Client: Which surface of the target, an MliC family protein from Bacteroidota, does this nanobody cover? Both chains are numbered sequentially from the first residue shown.
Target sequence: MKNIILVSSLCFTSIFVACNHAPKTKPSSEGISKEKSETKEDLAPYTLTDNEGKTLTIEFNHKRDQVSLNFNGENIILRIEKPASGIWYKNDLYELRGKGNDVELTKEGKVIFTHNDEIITAEAKDKSGQTLYMEFNNTVRTATLTLGEETIELVDQKPASGMWYKNDHYEFRGKGEKVELSKDGKIIFQN
Starting binder sequence: QVQLQESGGGLVQAGGSLRLSCAASGYTFSLYSMGWYRQAPGKEREFVAAITWEGSTYYADSVKGRFTISRDNAKNTVYLQMNSLKPEDTAVYYCAARSRSNIFKFYWGQGTQVTVSS

Computed backbone of the complex, before any changes:
């Protein structure tokens, strides 16, 4: 005489299978590391901006004599036309032309993007009549100085006020209309 | 005018290492992004690695994890450390430079031969 049926309450422990549905979530950083490996271009991509804040991203492919452009979410492949000077890439619909960092992109002959670096030129004379020619590229924060036969490229040091540009051997400082150029610590131009 | 001179090439056995150097002659090395390309006989020149003027690095998939690019602005030099070399890495290696003030103008060295024997 033992009619004790034990066991159907153990079926509720299998409802605890919900505890088995709490698997550890993968870290989201795994997906991020996989996505960052896609850049395969020459010397890194470069981005230009027009006056409206639109961007043109440029990637060079020297293997195919091509450039890949990203503009307005569109990817555009152009071939080099190998001009004697300047920049010229095109396909059937698009053409990229320019000089230096200054470029114009046309679609079917219509200008759709223009970039020009902000260039400011100046000159100064010292007491001996030497002329220092100055070209400031404010877009990439450089200065190109010409004194006699010498051309000197310098990098903006981002001073709180005035002008300060230098490289390994030359230092250029300015405030107002007064400028000074030194080579290895020795002044070579001063107005 | 930028002038680039590569060195450090040679013959090495598979699994070995080499370090390439590229000495730059220029006024303002820090304005330049620097890189390495290679060309095997009968093949097109291909990208290997780059280091920007800000110091960011990029690698071709075929060399990622084996090659390391670096720069020493005080010495106007860029380096390519090549580890775990394979016969497929056999090529002439070229140094390249591009100023941030003229992104469409590339400067090239004369190249240095790397040969990886099995």
């Amino acid at each position: 005489m033992k009619n004790i049926i034990l066991v159907s309450s153990l079926c509720f422990t299998s409802i605890f299978v919900a505890c088995n549905h709490a698997p550890k979530t993968k870290p989201s950083s795994e997906g991020i590391s996989k996505e960052k490996s896609e850049t395969k271009e020459d010397l890194a991509p470069y981005t230009l901006t027009d006056n409206e804040g639109k961007t043109l991203t440029i990637e060079f492919n020297h293997k195919r004599d091509q450039v890949s452009l990203n503009f307005n979410g569109e990817n555009i492949i152009l071939r080099i036309e190998k001009p004697a000077s300047g920049i010229w890439y095109k396909n059937d619909l698009y053409e990229l032309r320019g000089k230096g960092n200054d470029v114009e992109l046309t679609k079917e002959g219509k200008v759709i993007f223009t970039h020009n670096d902000e260039i400011i030129t100046a000159e100064a004379k010292d007491k001996s009549g030497q002329t220092l020619y100055m070209e400031f590229n404010n877009t990439v924060r450089t200065a190109t100085l010409t004194l006699g036969e010498e051309t000197i490229e310098l990098v903006d040091q981002k001073p709180a006020s005035g002008m300060w540009y230098k490289n390994d051997h030359y230092e250029f400082r300015g405030k107002g209309e007064k400028v000074e150029l030194s080579k290895d610590g020795k002044i070579i131009f001063q107005n | 005018q930028v002038q680039l001179q590569e060195s450090g090439g040679g013959l090495v056995q598979a699994g070995g290492s080499l370090r390439l150097s590229c000495a730059a002659s220029g006024y303002t090395f820090s304005l330049y992004s620097m890189g390495w390309y290679r060309q095997a006989p009968g093949k097109e020149r291909e990208f290997v690695a780059a280091i920007t003027w800000e110091g960011s690095t990029y690698y071709a998939d075929s060399v990622k994890g084996r090659f390391t690019i670096s720069r020493d602005n005080a010495k106007n030099t860029v380096y390519l450390q090549m580890n775990s070399l394979k016969p497929e890495d056999t090529a002439v290696y070229y140094c390249a430079a591009r100023s941030r003030s003229n992104i469409f103008k590339f400067y090239w060295g004369q190249g240095t031969q790397v040969t990886v024997s099995s």

Consultant: It covers one face of the target, built from strands and the loops beside them. At its centre is a greasy pocket lined by I58, F60, I87, Y89, L96 and V103, which the binder's F104, in CDR3, fills. On one side, the polar loop residues K40, E41 and D42 lie beside L43 and H62, facing the binder's framework and F106. On the other, T142, E153, V155 and N167 meet CDR1, mainly through T28 and L31. Between them, N101 and V140 meet R100. The structures and the binding outcomes discussed here all come from a computer model, not from laboratory measurement.

Client: Start with Y27N+T52V, one swap in CDR1 and one in CDR2. Does it compromise recognition of the target?

Consultant: No, predicted recognition is essentially unaffected, so the reference stays as it is. Y27 only grazes the target's N167 and D168, and N27 makes similarly light contact with E153 and D168. At 52, threonine and valine both just brush A44. Neither side chain had much to lose, which probably explains the flat result.

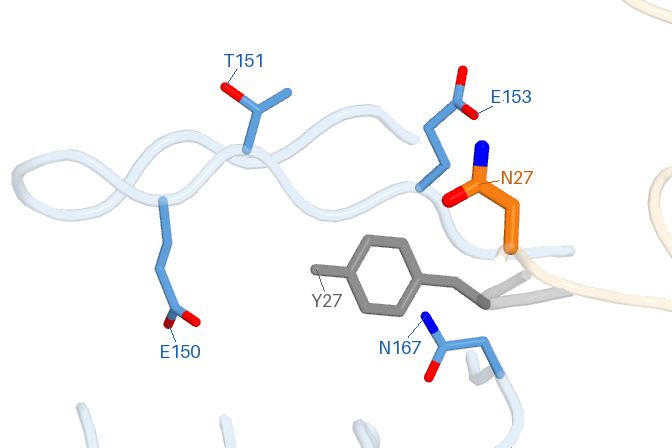
Y27N, with the old side chain in gray, the new one in orange and target residues E150, T151, E153 and N167 in blue. Each close-up shows one of several predicted models, with close polar atoms joined by dashes; some don't hold up in repeat predictions, and the text doesn't count them.

Client: I would appreciate it if you could let me know whether the L31T substitution, in CDR1, tends to improve or spoil binding to the target.

Consultant: It seems to do neither, by prediction, and the reference stands. L31 rests against the target's T142, E153 and V155. T31 gives up T142 and V155 but hydrogen-bonds to E153, while neighbouring T28 loses its own bond to the E153 backbone. My inference is that the new polar contact roughly pays for the lost greasy ones.

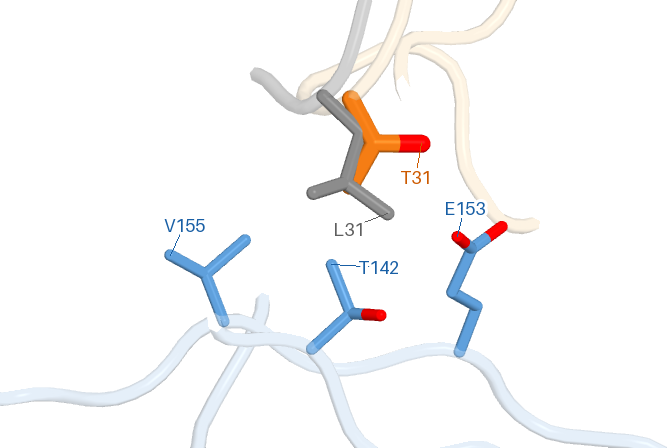
L31T beside target residues T142, E153 and V155.

Client: I would be grateful to learn whether the Y27H variant is expected to keep, gain or lose binding to the target.

Consultant: It is likely to keep binding, with no change of reference. Where Y27 only skims N167 and D168, H27 sits against the target's H169 and Y170, and its backbone hydrogen-bonds to N167. T28, however, loses its bond to the E153 backbone. The gain and the loss may simply offset each other.

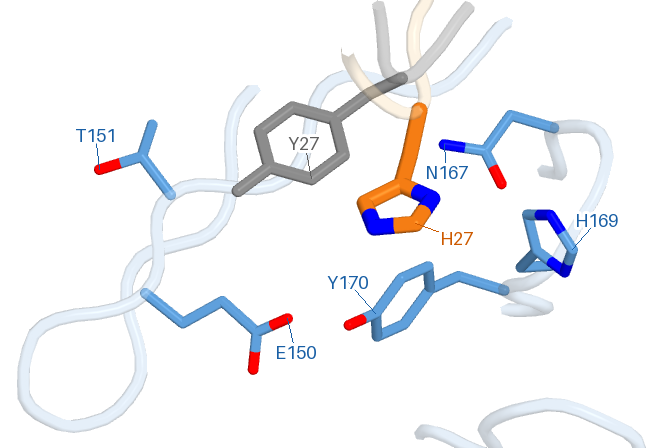
Y27H near target residues E150, T151, N167, H169 and Y170.

Client: Now CDR3. Does N102D make this binder stickier to the target?

Consultant: No, the model expects it to be about equally sticky, and the reference is unchanged. N102 lies against the target's G100. D102 lets go of that glycine, but its backbone hydrogen-bonds to N101. That bond doesn't use the new acidic group, so the added charge seems to bring little here.

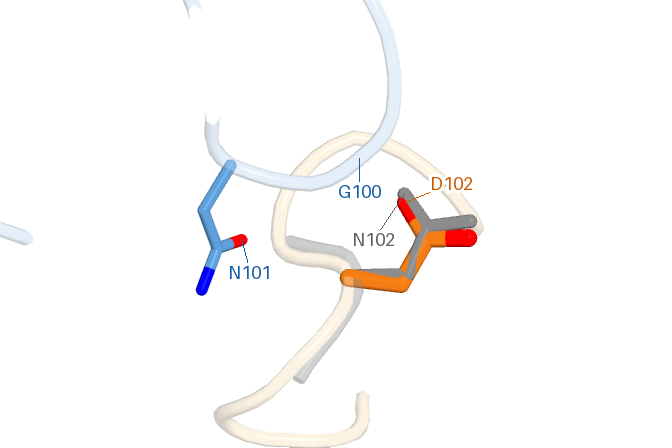
N102D beside target residues G100 and N101.

Client: Take S30N+N102T, which pairs a CDR1 swap with another at 102. Say whether it raises binding.

Consultant: It does, plainly, according to the prediction, so N30 and T102 both carry into the reference. S30 hardly meets the target, whereas N30 rests on V155. T102 gives up G100 and only grazes N101, though the backbone of neighbouring S101 now bonds to N101. T28 trades its bond to the E153 backbone for one to the E153 side chain, and Y27 reaches H169, while Y58 lets go of A44. The larger N30 may help by covering more of the target, but the two swaps arrive together and neither can be given the credit.

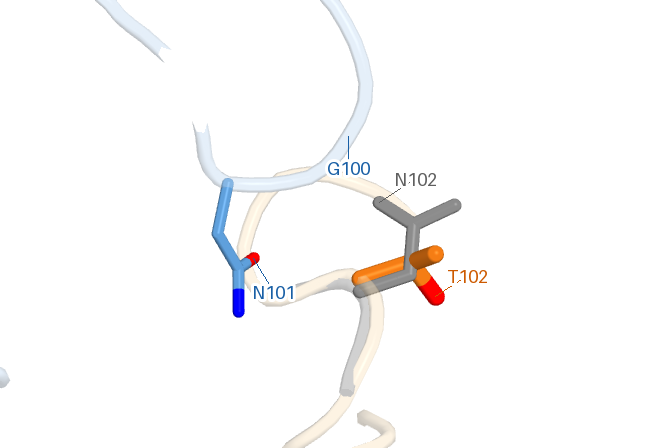
N102T beside target residues G100 and N101.

Client: With N30 and T102 in place, consider R100T in CDR3. Does it weaken the interaction between the binder and the target?

Consultant: Yes, the model expects it to weaken the interaction. The R100 side chain hydrogen-bonds to the V140 backbone and lies along V140, despite having R141's like charge nearby. T100 keeps only the backbone bond to N101. T28 also loses its bond to E153, and Y27 its contact with H169. Threonine is probably too short to replace what arginine does along V140. The reference keeps R100.

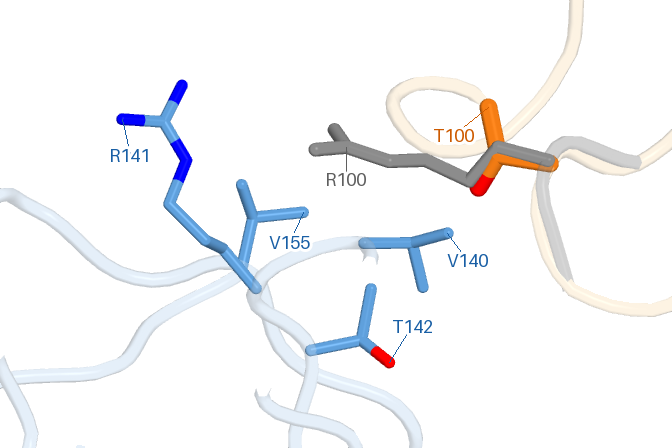
R100T near target residues V140, R141, T142 and V155.

Client: Does Y27W+F104R compromise recognition of the target? One swap is in CDR1, the other at the central pocket.

Consultant: Yes, recognition is predicted to be severely compromised, and the reference is kept. F104 fills the pocket formed by I58, F60, I87, Y89, L96 and V103, while Y27 rests on H169 and Y170. For the double swap, the model can't place either new side chain reliably. A charged arginine is a poor match for so greasy a pocket, which is the likelier reason, but W27 changes at the same time and its share can't be separated.

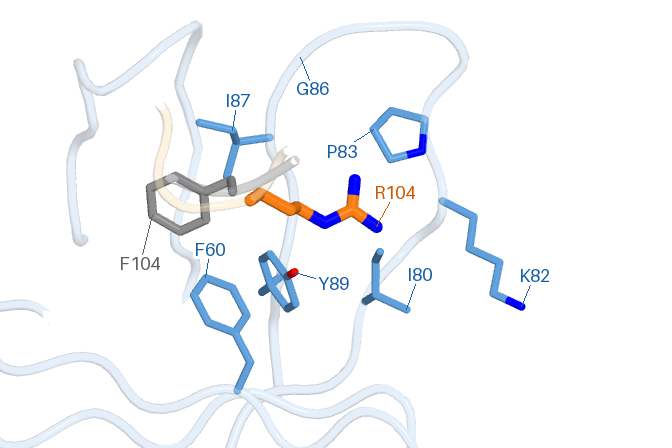
F104R laid onto the earlier design's pose, near target residues F60, I80, K82, P83, G86, I87 and Y89.

Client: I would appreciate it if you could let me know whether the A50G substitution, in CDR2, tends to improve or spoil binding to the target.

Consultant: It tends to improve it, plainly, in the prediction, so G50 joins the reference. A50 sits against the target's L43, and G50 hardly meets it. The gains come from neighbours: F47 now reaches L43, Y58 settles on A44, and Y37 moves from L43 to D42. Perhaps the smaller residue leaves these aromatic side chains more room.

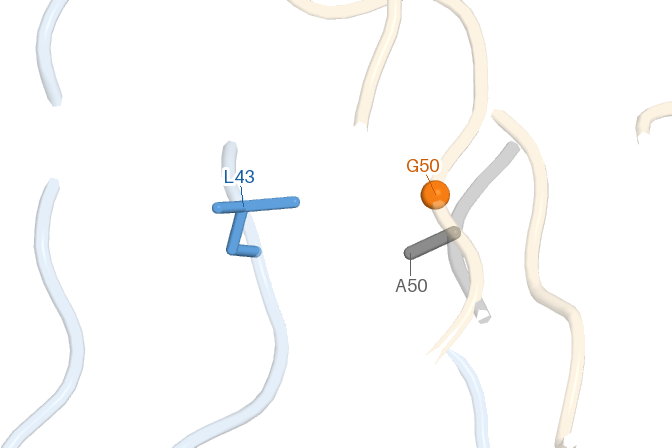
A50G beside target residue L43.

Client: Back to position 100. I would be grateful to learn whether the R100I variant is expected to keep, gain or lose binding to the target.

Consultant: It is likely to keep binding, and the reference still has R100. Isoleucine loses arginine's bond to the V140 backbone, but it rests on Y46 and V140, and the backbone bond to N101 remains. Y27 also gains contact with E153. Set beside R100T, this suggests that a side chain here does well to reach V140, whether it is charged or greasy.

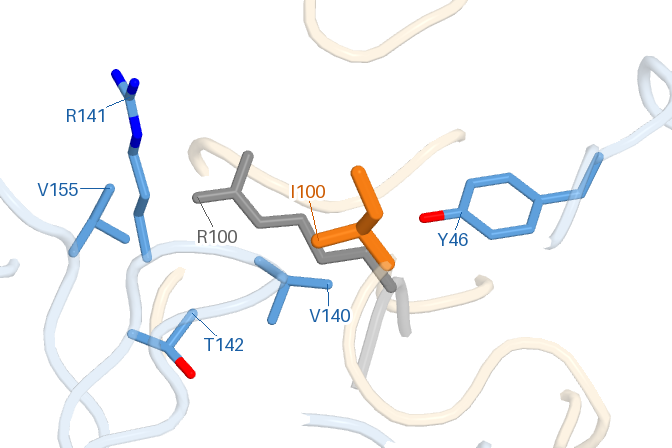
R100I near target residues Y46, V140, R141, T142 and V155.

Client: Does G35T, at the end of CDR1, make this binder stickier to the target?

Consultant: No, it is predicted to be less sticky, so G35 remains in the reference. Neither G35 nor T35 does more than brush L43, so the direct contact explains little. The whole pose shifts, though, and R98 loses both its packing on L43 and its bond to the A44 backbone. Y37 exchanges D42 for H62, and R100 gains V140. The loss around R98 is the likeliest cause.

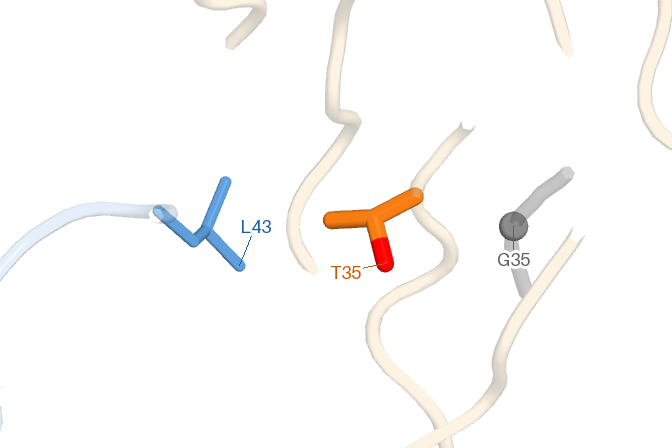
G35T beside target residue L43.

Client: Say whether F106Y, in CDR3, raises binding.

Consultant: It does, plainly, in the model, and Y106 enters the reference. F106 lies against L43, F60 and H62. Y106 keeps all three and adds D42, both touching it and hydrogen-bonding to it. Elsewhere, S33 bonds to the target's E30, T52 meets E30 and Y58 meets I32, while I103 lets go of L48. Tyrosine probably suits this spot because it keeps the aromatic ring and adds a polar group beside an acidic residue.

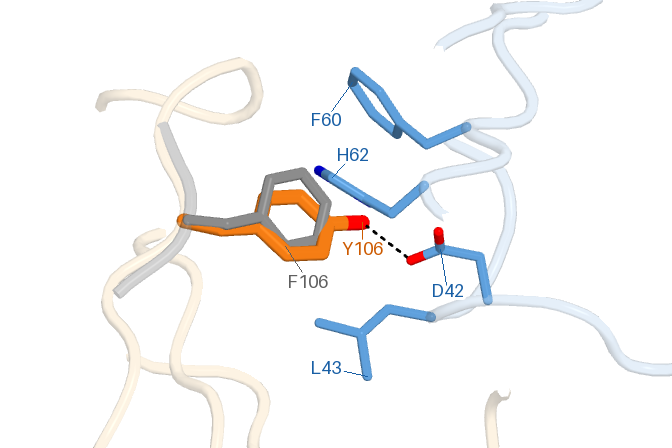
F106Y among target residues D42, L43, F60 and H62.

Client: Does L31T+G35L, two swaps within CDR1, weaken the interaction between the binder and the target?

Consultant: No, the interaction is essentially unaffected in the prediction, and the reference stands. T31 keeps V155 but loses T142 and E153, while L35 now packs against L43. Around them, Y37 gives up D42 and the L43 backbone for H62 and the E41 backbone, F47 loses L43, and R100 gains T142. It looks like an even trade, though the pair doesn't show what either swap does alone.

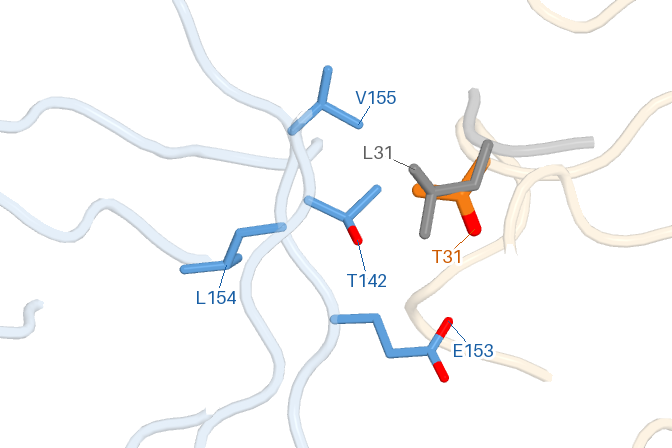
L31T near target residues T142, E153, L154 and V155.

Client: And L31T by itself on this reference: does it compromise recognition of the target?

Consultant: No, predicted recognition is unaffected, and L31 stays. T31 loses its packing on T142 and V155 but hydrogen-bonds to E153. R100 also drops a bond to the R141 backbone. As in the earlier test of this swap, a polar bond appears to make up for lost greasy contact.

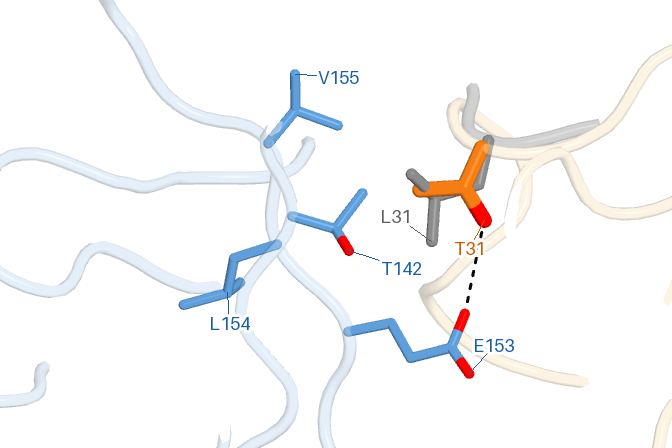
L31T, made alone, near target residues T142, E153, L154 and V155.

Client: I would appreciate it if you could let me know whether the T102S substitution tends to improve or spoil binding to the target.

Consultant: It seems to do neither, by prediction, so T102 stays in the reference. T102 just grazes N101, and S102 touches G100 and N101 equally lightly. The S101 backbone loses its bond to N101, while the R100 backbone gains one to Y46. Serine and threonine are both small and polar, so a flat result is unsurprising.

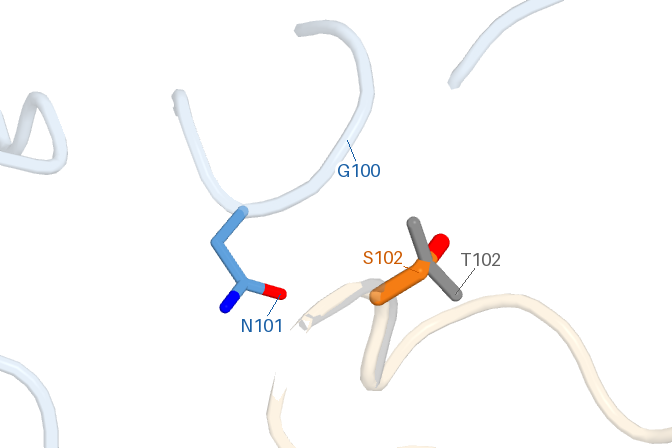
T102S beside target residues G100 and N101.

Client: I would be grateful to learn whether the S33K variant, in CDR1, is expected to keep, gain or lose binding to the target.

Consultant: It is likely to lose binding, and by a large margin, so the reference keeps S33. S33 hydrogen-bonds to the target's E30. K33 bonds instead to the backbones of A44 and P45. T52 loses E30, Y58 loses I32, and R98 loses its salt bridge with E30. A second positive charge near R98 may be what upsets that arrangement.

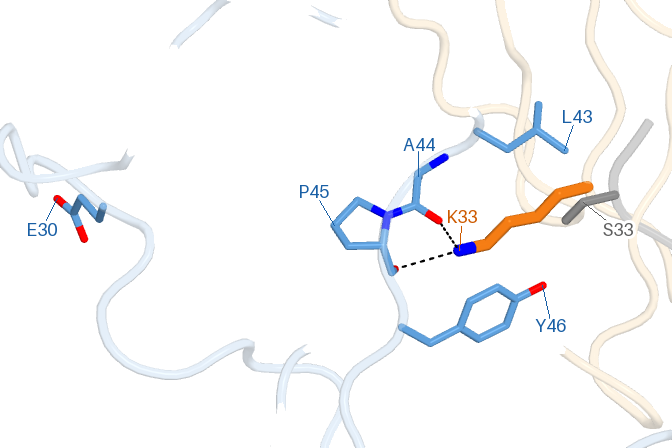
S33K near target residues E30, L43, A44, P45 and Y46.

Client: Does T28L+Y32R, also in CDR1, make this binder stickier to the target?

Consultant: No, it is predicted to be far less sticky, and the reference is unchanged. T28 bonds to N167 and to the E153 backbone, whereas L28 holds no lasting contact. Y32 skims E153, and R32 skims Y46. The pose shifts, and L31 loses T142, E153 and V155, outweighing new contacts from F29, Y37 and R98. A greasy leucine can't replace threonine's hydrogen bonds, which may be part of the reason, but the two swaps aren't separated.

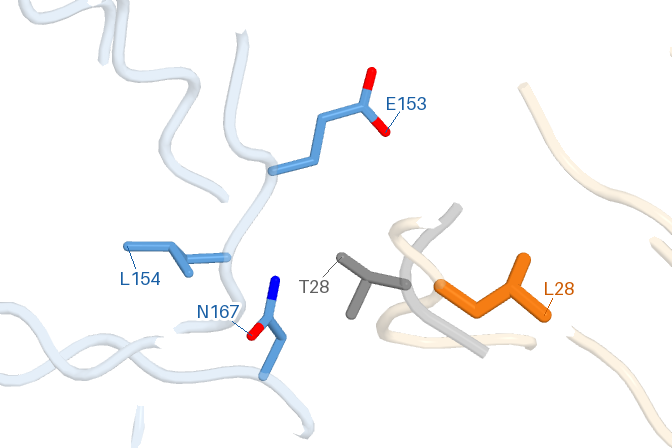
T28L near target residues E153, L154 and N167.

Client: Which design comes out best overall?

Consultant: The reference as it now stands, carrying S30N, N102T, A50G and F106Y. It is predicted to bind far better than the starting design, though whether it binds in reality is unknown.
Best design sequence: QVQLQESGGGLVQAGGSLRLSCAASGYTFNLYSMGWYRQAPGKEREFVAGITWEGSTYYADSVKGRFTISRDNAKNTVYLQMNSLKPEDTAVYYCAARSRSTIFKYYWGQGTQVTVSS

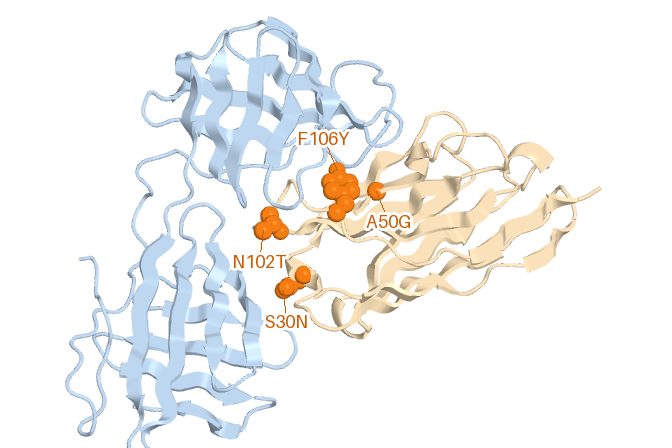
The whole complex, with the target in pale blue, the binder in pale orange and the side chains that differ from the start, at 30, 50, 102 and 106, as orange spheres.

Client: What, then, does this target want from a binder?

Consultant: The predictions favor a large greasy aromatic at 104 to fill the central pocket. A charge there looks risky, though it was tried only alongside Y27W. At 106 they favor tyrosine, whose ring covers L43, F60 and H62 while its polar group meets D42. R98 offers a positive charge to E30 and also holds L43 and A44. It was never swapped itself, but both single swaps that cost it contacts, G35T and S33K, fare worse.

In CDR1, a small polar residue suits 33, next to E30, and lysine is best avoided. Threonine at 28 bonds to E153 and N167, and leucine looks unwise there, with the doubt that Y32R came with it. Position 31 accepts leucine or threonine. At 35, threonine is disfavored, while leucine is tolerated alongside L31T.

At 100, arginine or isoleucine serves, since both reach V140, but threonine falls short. Glycine at 50 is favored over alanine, apparently for its neighbours' sake. Position 102 tolerates several small or polar residues, and 27 accepts histidine, or asparagine when paired with T52V. Neither looks like a place where much binding is won, although N102T does belong to a favorable pair with S30N.